Scientist: The target is the toxin HigB-2 from Chloroflexota: MPYHFLFTEWFDRNLKFLRKHNPTLRADFEAFLRDFDADAHPMIPGTGGARKARMKAKARGKRGGYRVIYYFVTADQEVWLITIYDKVQQENLSAADTARVLKIIEAIQAAK

The starting nanobody is: QVQLVETGGGLVQPGGSLRLSCTASGFTVSSANMTWYRQAPGKQRELVAVIYAVLGVENYTDSVRGRFTISRDNTKNMVYLQMNSLKPEDTAVYYCNVIGSRSWGQGTQVTVSS

Backbone model:
Amino acid sequence: MPYHFLFTEWFDRNLKFLRKHNPTLRADFEAFLRDFDADAHPMIPGTGGARKARMKAKARGKRGGYRVIYYFVTADQEVWLITIYDKVQQENLSAADTARVLKIIEAIQAAK
Amino acid sequence: QVQLVETGGGLVQPGGSLRLSCTASGFTVSSANMTWYRQAPGKQRELVAVIYAVLGVENYTDSVRGRFTISRDNTKNMVYLQMNSLKPEDTAVYYCNVIGSRSWGQGTQVTVSS
Repeated sequence: MPYHFLFTEWFDRNLKFLRKHNPTLRADFEAFLRDFDADAHPMIPGTGGARKARMKAKARGKRGGYRVIYYFVTADQEVWLITIYDKVQQENLSAADTARVLKIIEAIQAAK
Repeated sequence: QVQLVETGGGLVQPGGSLRLSCTASGFTVSSANMTWYRQAPGKQRELVAVIYAVLGVENYTDSVRGRFTISRDNTKNMVYLQMNSLKPEDTAVYYCNVIGSRSWGQGTQVTVSS
């Protein structure tokens, strides 16, 4: 495990919400963290450097799964998990959520 | 005031087991992302294991996965590291902490030697 994972309040709230509807969420998330590769995904335009990863949902079959929006601080090996959402309901970030991610990343950068 | 005290280290033979304990005061361990780090002589401190507040999710560095288990006891406000199948390369001072904290306790020495 080369990464320090850090979670925003937005990520925590969404993860807790998803737990109510996914009985294997804890195991799915543990597998996601274990296999995580921060460099494997392209940056999302307009976010200031966020990337999108896929988390599989064992209980939800081939069409299930979640998108995890994260920011990688390479120098510190920190991975900020910013938000998570259900792939079935949304493929890409909305414009409003893109702006929200940008503000969060700016705050992370300013705290450095 | 936040304090973390590590105990349970010692000298053990290869293949042996130890359980490290971390007593926390000044905050609730179930509400924090709790970690174990280790530092061998001449090396940088490295992350070993983490238990996250959210869902109690655990993660481990690859070299200890399957051998070490992080856990917590919320009634005692403690975090543990169960260390099985110990190897000489596990020799280090072990520290518990909260993710993001720059404040370190004294740690507990683990020595794995035949």

Colleague: All the structures and binding changes here are predictions, not measurements.

Scientist: Numbering sequentially along the nanobody, what happens with tyrosine 52 to phenylalanine and valine 57 to isoleucine?

Colleague: That design ranks far worse. In the parent sequence, both sit in CDR2, with Tyr52 against the target's Phe5, Phe7 and Leu33, and Val57 against its Phe29 and Glu30. Removing a hydroxyl and adding a carbon sound mild, yet no reliable binding pose emerges.

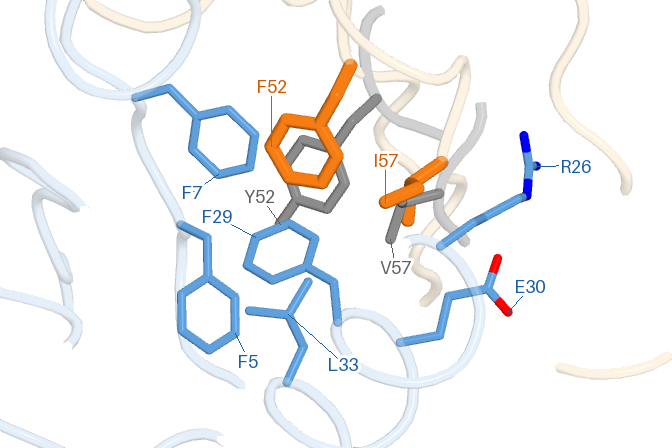
Tyrosine 52 to phenylalanine and valine 57 to isoleucine near target Phe5, Phe7 and Phe29, with old side chains gray, new ones orange and target residues blue. Only one of the repeated predictions is pictured each time, with dashes for its possible hydrogen bonds; the discussion ignores those that don't recur across predictions.

Scientist: How about tyrosine 52 to methionine with glutamate 58 to glutamine?

Colleague: It ranks much lower, with no dependable pose. Methionine gives up the aromatic ring, and neutral glutamine cannot keep the salt bridge from CDR2's Glu58 to target Arg26. Either could matter.

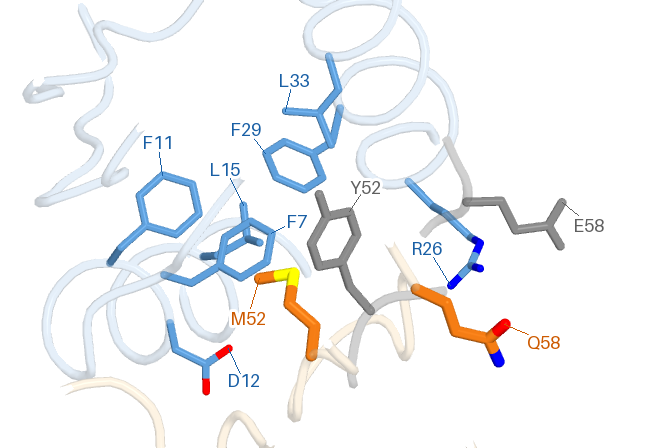
Tyrosine 52 to methionine and glutamate 58 to glutamine near target Phe7 and Arg26.

Scientist: And glutamate 58 to asparagine with asparagine 59 to leucine?

Colleague: Far worse than the parent sequence. Besides removing the charge at 58, this replaces a polar CDR2 residue lying against target Met1 and Leu33. Leucine might seem suited to those greasy neighbors, but the complex becomes too uncertain to interpret.

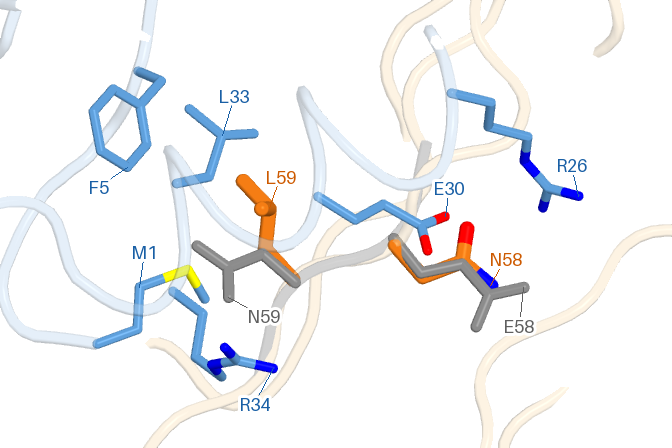
Glutamate 58 to asparagine and asparagine 59 to leucine, overlaid on the parent pose near target Met1, Arg26 and Leu33.

Scientist: What does tyrosine 52 to phenylalanine do alone?

Colleague: The design ranks far lower and has no trustworthy pose. Losing just the hydroxyl is enough in this background. Tyr52 shows packing but no hydrogen bond to the target, so its contacts don't explain why.

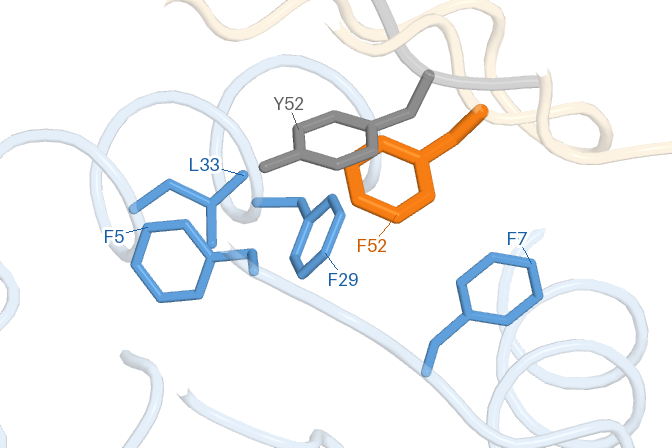
Tyrosine 52 to phenylalanine near target Phe5, Phe7 and Leu33.

Scientist: Tyrosine 52 to glutamate?

Colleague: That ranks much worse, without a clear binding position. A carboxylate is probably a poor match for the target's hydrophobic Phe5, Phe7 and Leu33, though charge cannot be the whole story, given phenylalanine's result.

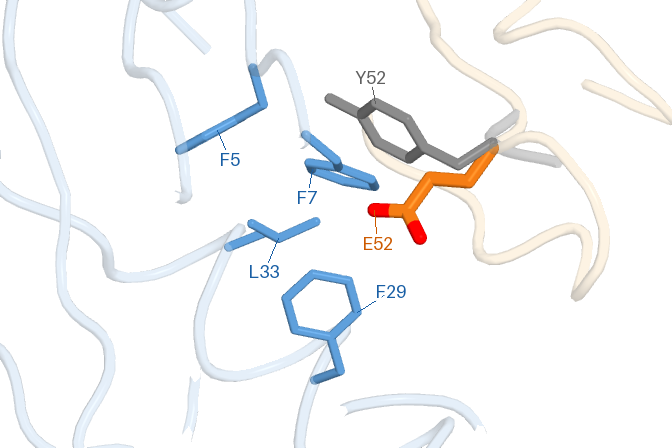
Tyrosine 52 to glutamate, overlaid on the parent pose near target Phe5, Phe7 and Leu33.

Scientist: Take valine 50 to isoleucine, leucine 55 to asparagine and glutamate 58 to tyrosine.

Colleague: Together they rank far lower. In CDR2, Val50 rests on target Met1, and Leu55 on target Leu15 and Arg26. Asparagine may weaken that hydrophobic packing, but the variant has no settled pose to show which mutation hurts.

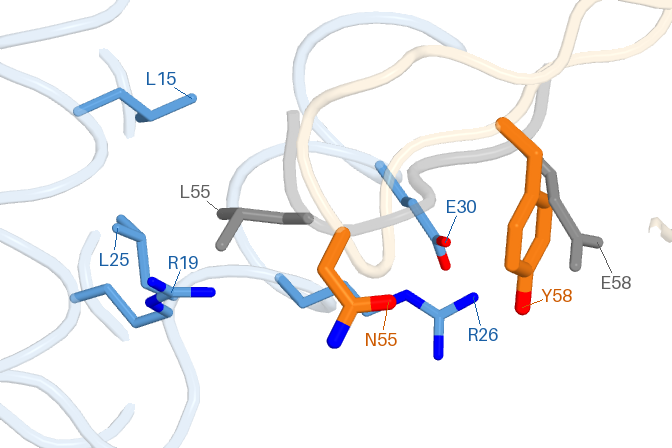
Leucine 55 to asparagine and glutamate 58 to tyrosine, overlaid on the parent pose near target Leu15, Arg26 and Glu30.

Scientist: What about tyrosine 52 to arginine, valine 57 to alanine and glutamate 58 to leucine?

Colleague: The ranking is much worse, and the pose unreliable. Arginine brings charge to a hydrophobic patch, alanine offers target Phe29 less surface, and leucine cannot pair with target Arg26. Each is a possible cause.

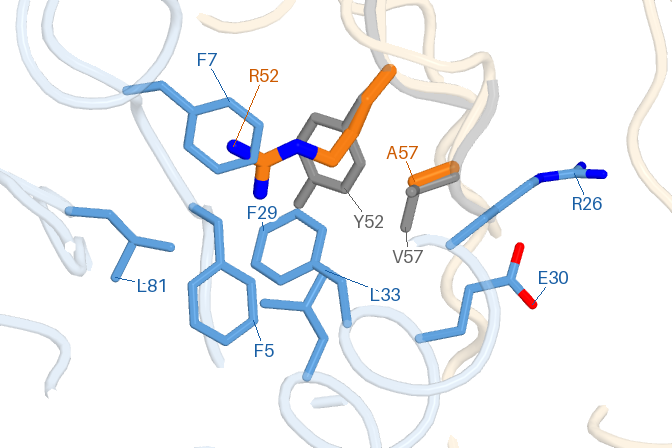
Tyrosine 52 to arginine and valine 57 to alanine, overlaid on the parent pose near target Phe7 and Phe29.

Scientist: Glycine 56 to leucine with isoleucine 99 to leucine?

Colleague: This pair ranks far below the parent sequence. Gly56 in CDR2 makes a backbone hydrogen bond to target Arg26, while Ile99 in CDR3 leans on target Leu6. Added bulk at 56 or altered branching at 99 might disturb the fit, but no credible pose remains to inspect.

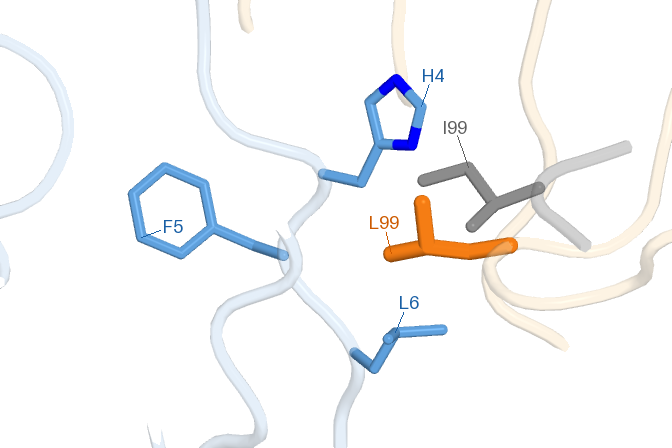
Isoleucine 99 to leucine near target His4, Phe5 and Leu6.

Scientist: Suppose we combine tyrosine 52 to threonine, leucine 55 to glutamine and glutamate 58 to lysine.

Colleague: That ranks much lower, with the binder's placement uncertain. Two packing residues give way to smaller or more polar ones, and the charge that paired with target Arg26 is reversed, possibly causing repulsion.

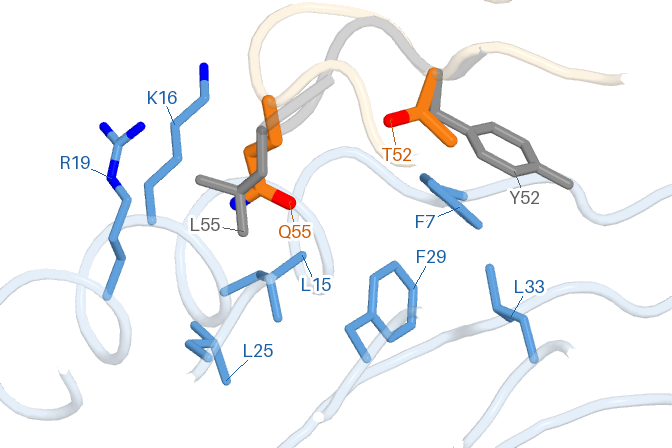
Tyrosine 52 to threonine and leucine 55 to glutamine, overlaid on the parent pose near target Phe7 and Leu15.

Scientist: And valine 54 to isoleucine with glutamate 58 to threonine?

Colleague: This design ranks better and becomes the parent sequence. In CDR2, Val54 touched target Phe7, Leu15 and Lys16; the larger Ile54 meets Phe7, Asp12 and Lys16. Thr58 keeps the backbone hydrogen bond to target Glu30 and adds another to that residue. The gain comes despite losing the Arg26 salt bridge and a hydrogen bond from framework Tyr37 to target His4, so neither appears essential. Either mutation could be responsible.

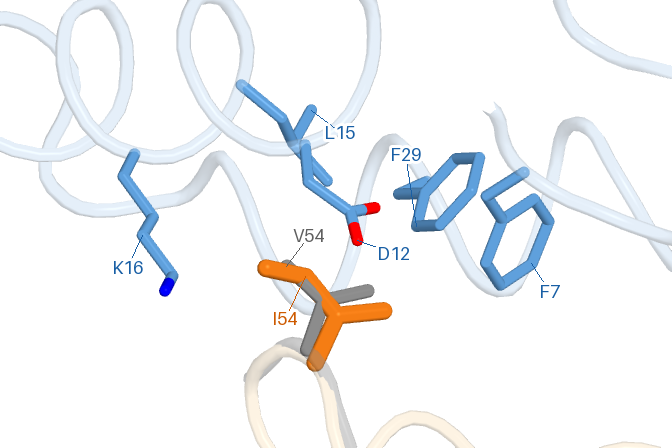
Valine 54 to isoleucine near target Phe7, Asp12, Leu15 and Lys16.

Scientist: From there, what about tyrosine 52 to arginine, isoleucine 54 to valine and leucine 55 to tyrosine?

Colleague: It ranks far worse, with no convincing pose. Arginine replaces the ring on target Phe7, and valine trims position 54. Tyrosine may also be too bulky where Leu55 now fits against target Leu15 and Arg19.

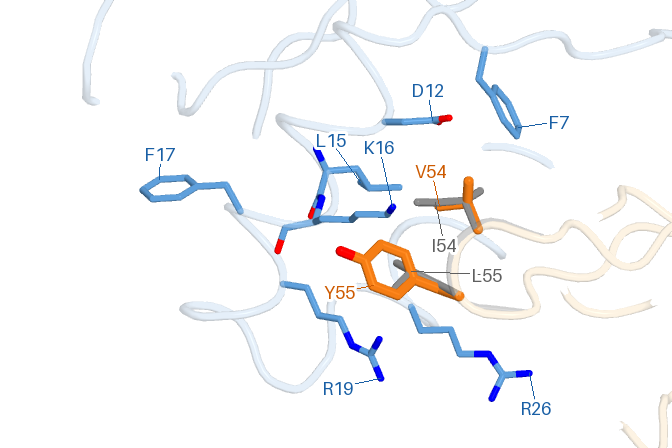
Isoleucine 54 to valine and leucine 55 to tyrosine, overlaid on the parent pose near target Phe7, Leu15 and Arg19.

Scientist: Isoleucine 54 to arginine, valine 57 to aspartate and asparagine 59 to serine?

Colleague: A large drop in rank, and no well-defined complex. Two hydrophobic contacts become charged, with Arg54 potentially near target Lys16 and Asp57 near target Glu30, so like charges may repel. Serine also shortens the side chain facing target Met1 and Leu33.

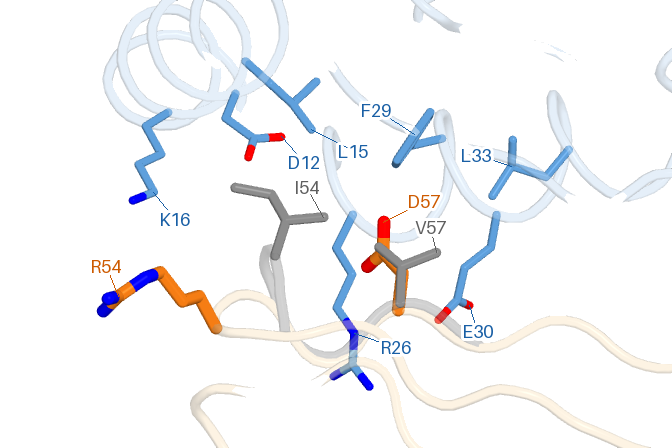
Isoleucine 54 to arginine and valine 57 to aspartate, overlaid on the parent pose near target Lys16, Phe29 and Glu30.

Scientist: How does glycine 56 to serine fare with asparagine 59 to serine?

Colleague: It ranks much lower. The binder shifts: position 56 leaves target Arg26 and only grazes Phe7 and Glu9, while 59 leaves target Met1 and Leu33 and brushes Phe5 and Leu6. Ile54's packing on target Lys16 and Thr58's hydrogen bond to target Glu30 go too, suggesting that the CDR2 contacts depend on one another.

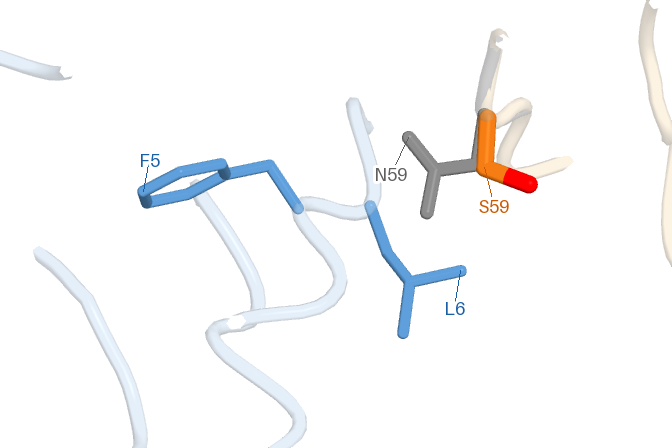
Asparagine 59 to serine near target Phe5 and Leu6, with the parent binder overlaid on the variant's pose.

Scientist: What of glycine 56 to aspartate, glycine 100 to asparagine and serine 101 to glycine?

Colleague: They rank higher, and all three enter the parent sequence. Asp56 keeps the backbone hydrogen bond to target Arg26, so glycine isn't required there. Its negative charge may suit that arginine, although no salt bridge appears. In CDR3, neither 100 nor 101 had a steady contact, and now Asn100 just skims target Leu6 and Glu78. These contacts don't clearly account for the gain.

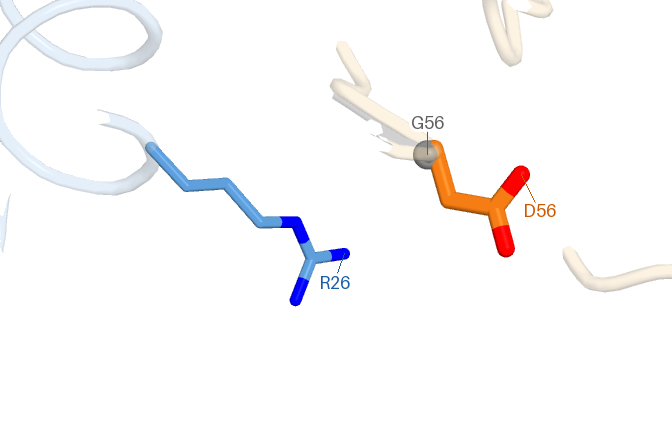
Glycine 56 to aspartate beside target Arg26.

Scientist: Isoleucine 99 to glutamine?

Colleague: That ranks better and is carried forward. In the parent sequence, Ile99 makes only faint contact with target Phe5 and Leu6, whereas Gln99 hydrogen-bonds to Phe5's backbone. As the sole mutation, glutamine earns the credit, probably because its amide can engage a polar backbone group on that strand.

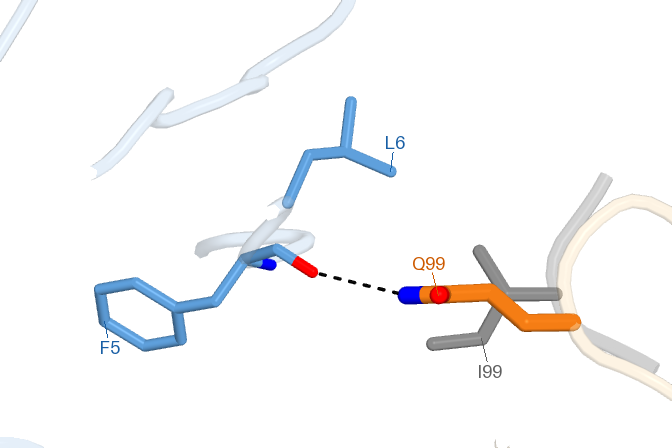
Isoleucine 99 to glutamine near target Phe5 and Leu6.

Scientist: And tyrosine 52 to phenylalanine with asparagine 100 to lysine?

Colleague: The design ranks about level, so the parent sequence stays. Phe52 keeps tyrosine's packing on target Phe5 and Phe7, and Lys100 trades a glancing contact with target Leu6 for a salt bridge to target Glu78. Phenylalanine was very costly earlier, so either this background tolerates it or lysine offsets the cost.

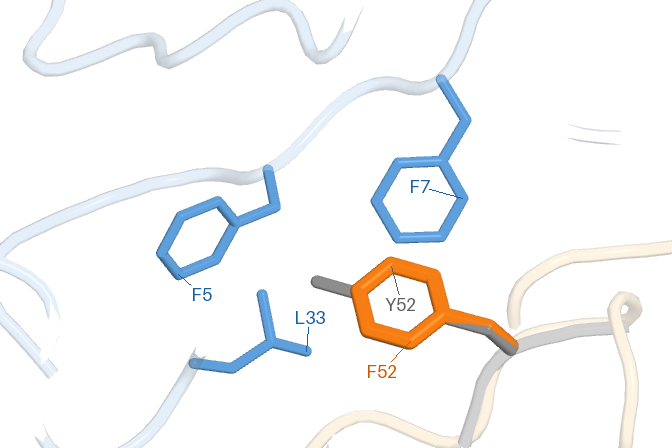
Tyrosine 52 to phenylalanine near target Phe5, Phe7 and Leu33.

Scientist: Which design is best overall?

Colleague: The one carrying Ile54, Asp56, Thr58, Gln99, Asn100 and Gly101. It ranks far above the start, with a confidently predicted interface: QVQLVETGGGLVQPGGSLRLSCTASGFTVSSANMTWYRQAPGKQRELVAVIYAILDVTNYTDSVRGRFTISRDNTKNMVYLQMNSLKPEDTAVYYCNVQNGRSWGQGTQVTVSS

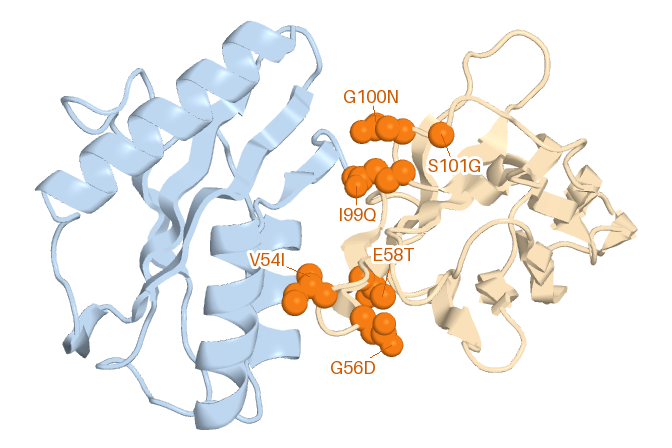
The final complex, with the target pale blue, the binder pale orange and mutated side chains as orange spheres.

Scientist: So what does this target want from a binder?

Colleague: The predictions favor an interface carried by CDR2. They prefer an aromatic ring at 52, most safely tyrosine, against target Phe5 and Phe7. Aliphatic side chains suit 54, 55 and 57: isoleucine on target Phe7 and Leu15, leucine on Leu15 and Arg19, and valine on Phe29. The binder's backbone at 55 and 56 hydrogen-bonds to target Arg26, with aspartate accommodated at 56, while Thr58 bonds to target Glu30.

Around that core, the binder's Leu47, Val50, Asn59 and Thr61 hold target Met1, and its Arg65 rests on target Arg34. In CDR3, glutamine is favored at 99 for reaching the target's backbone.

The predictions argue against nonaromatic residues at 52, polar or charged ones at 54, 55 and 57, and replacing Asn59, though most of that evidence comes from combined mutations. Salt bridges alone are a poor guide: one design ranks higher while losing one, and another gains one without moving up.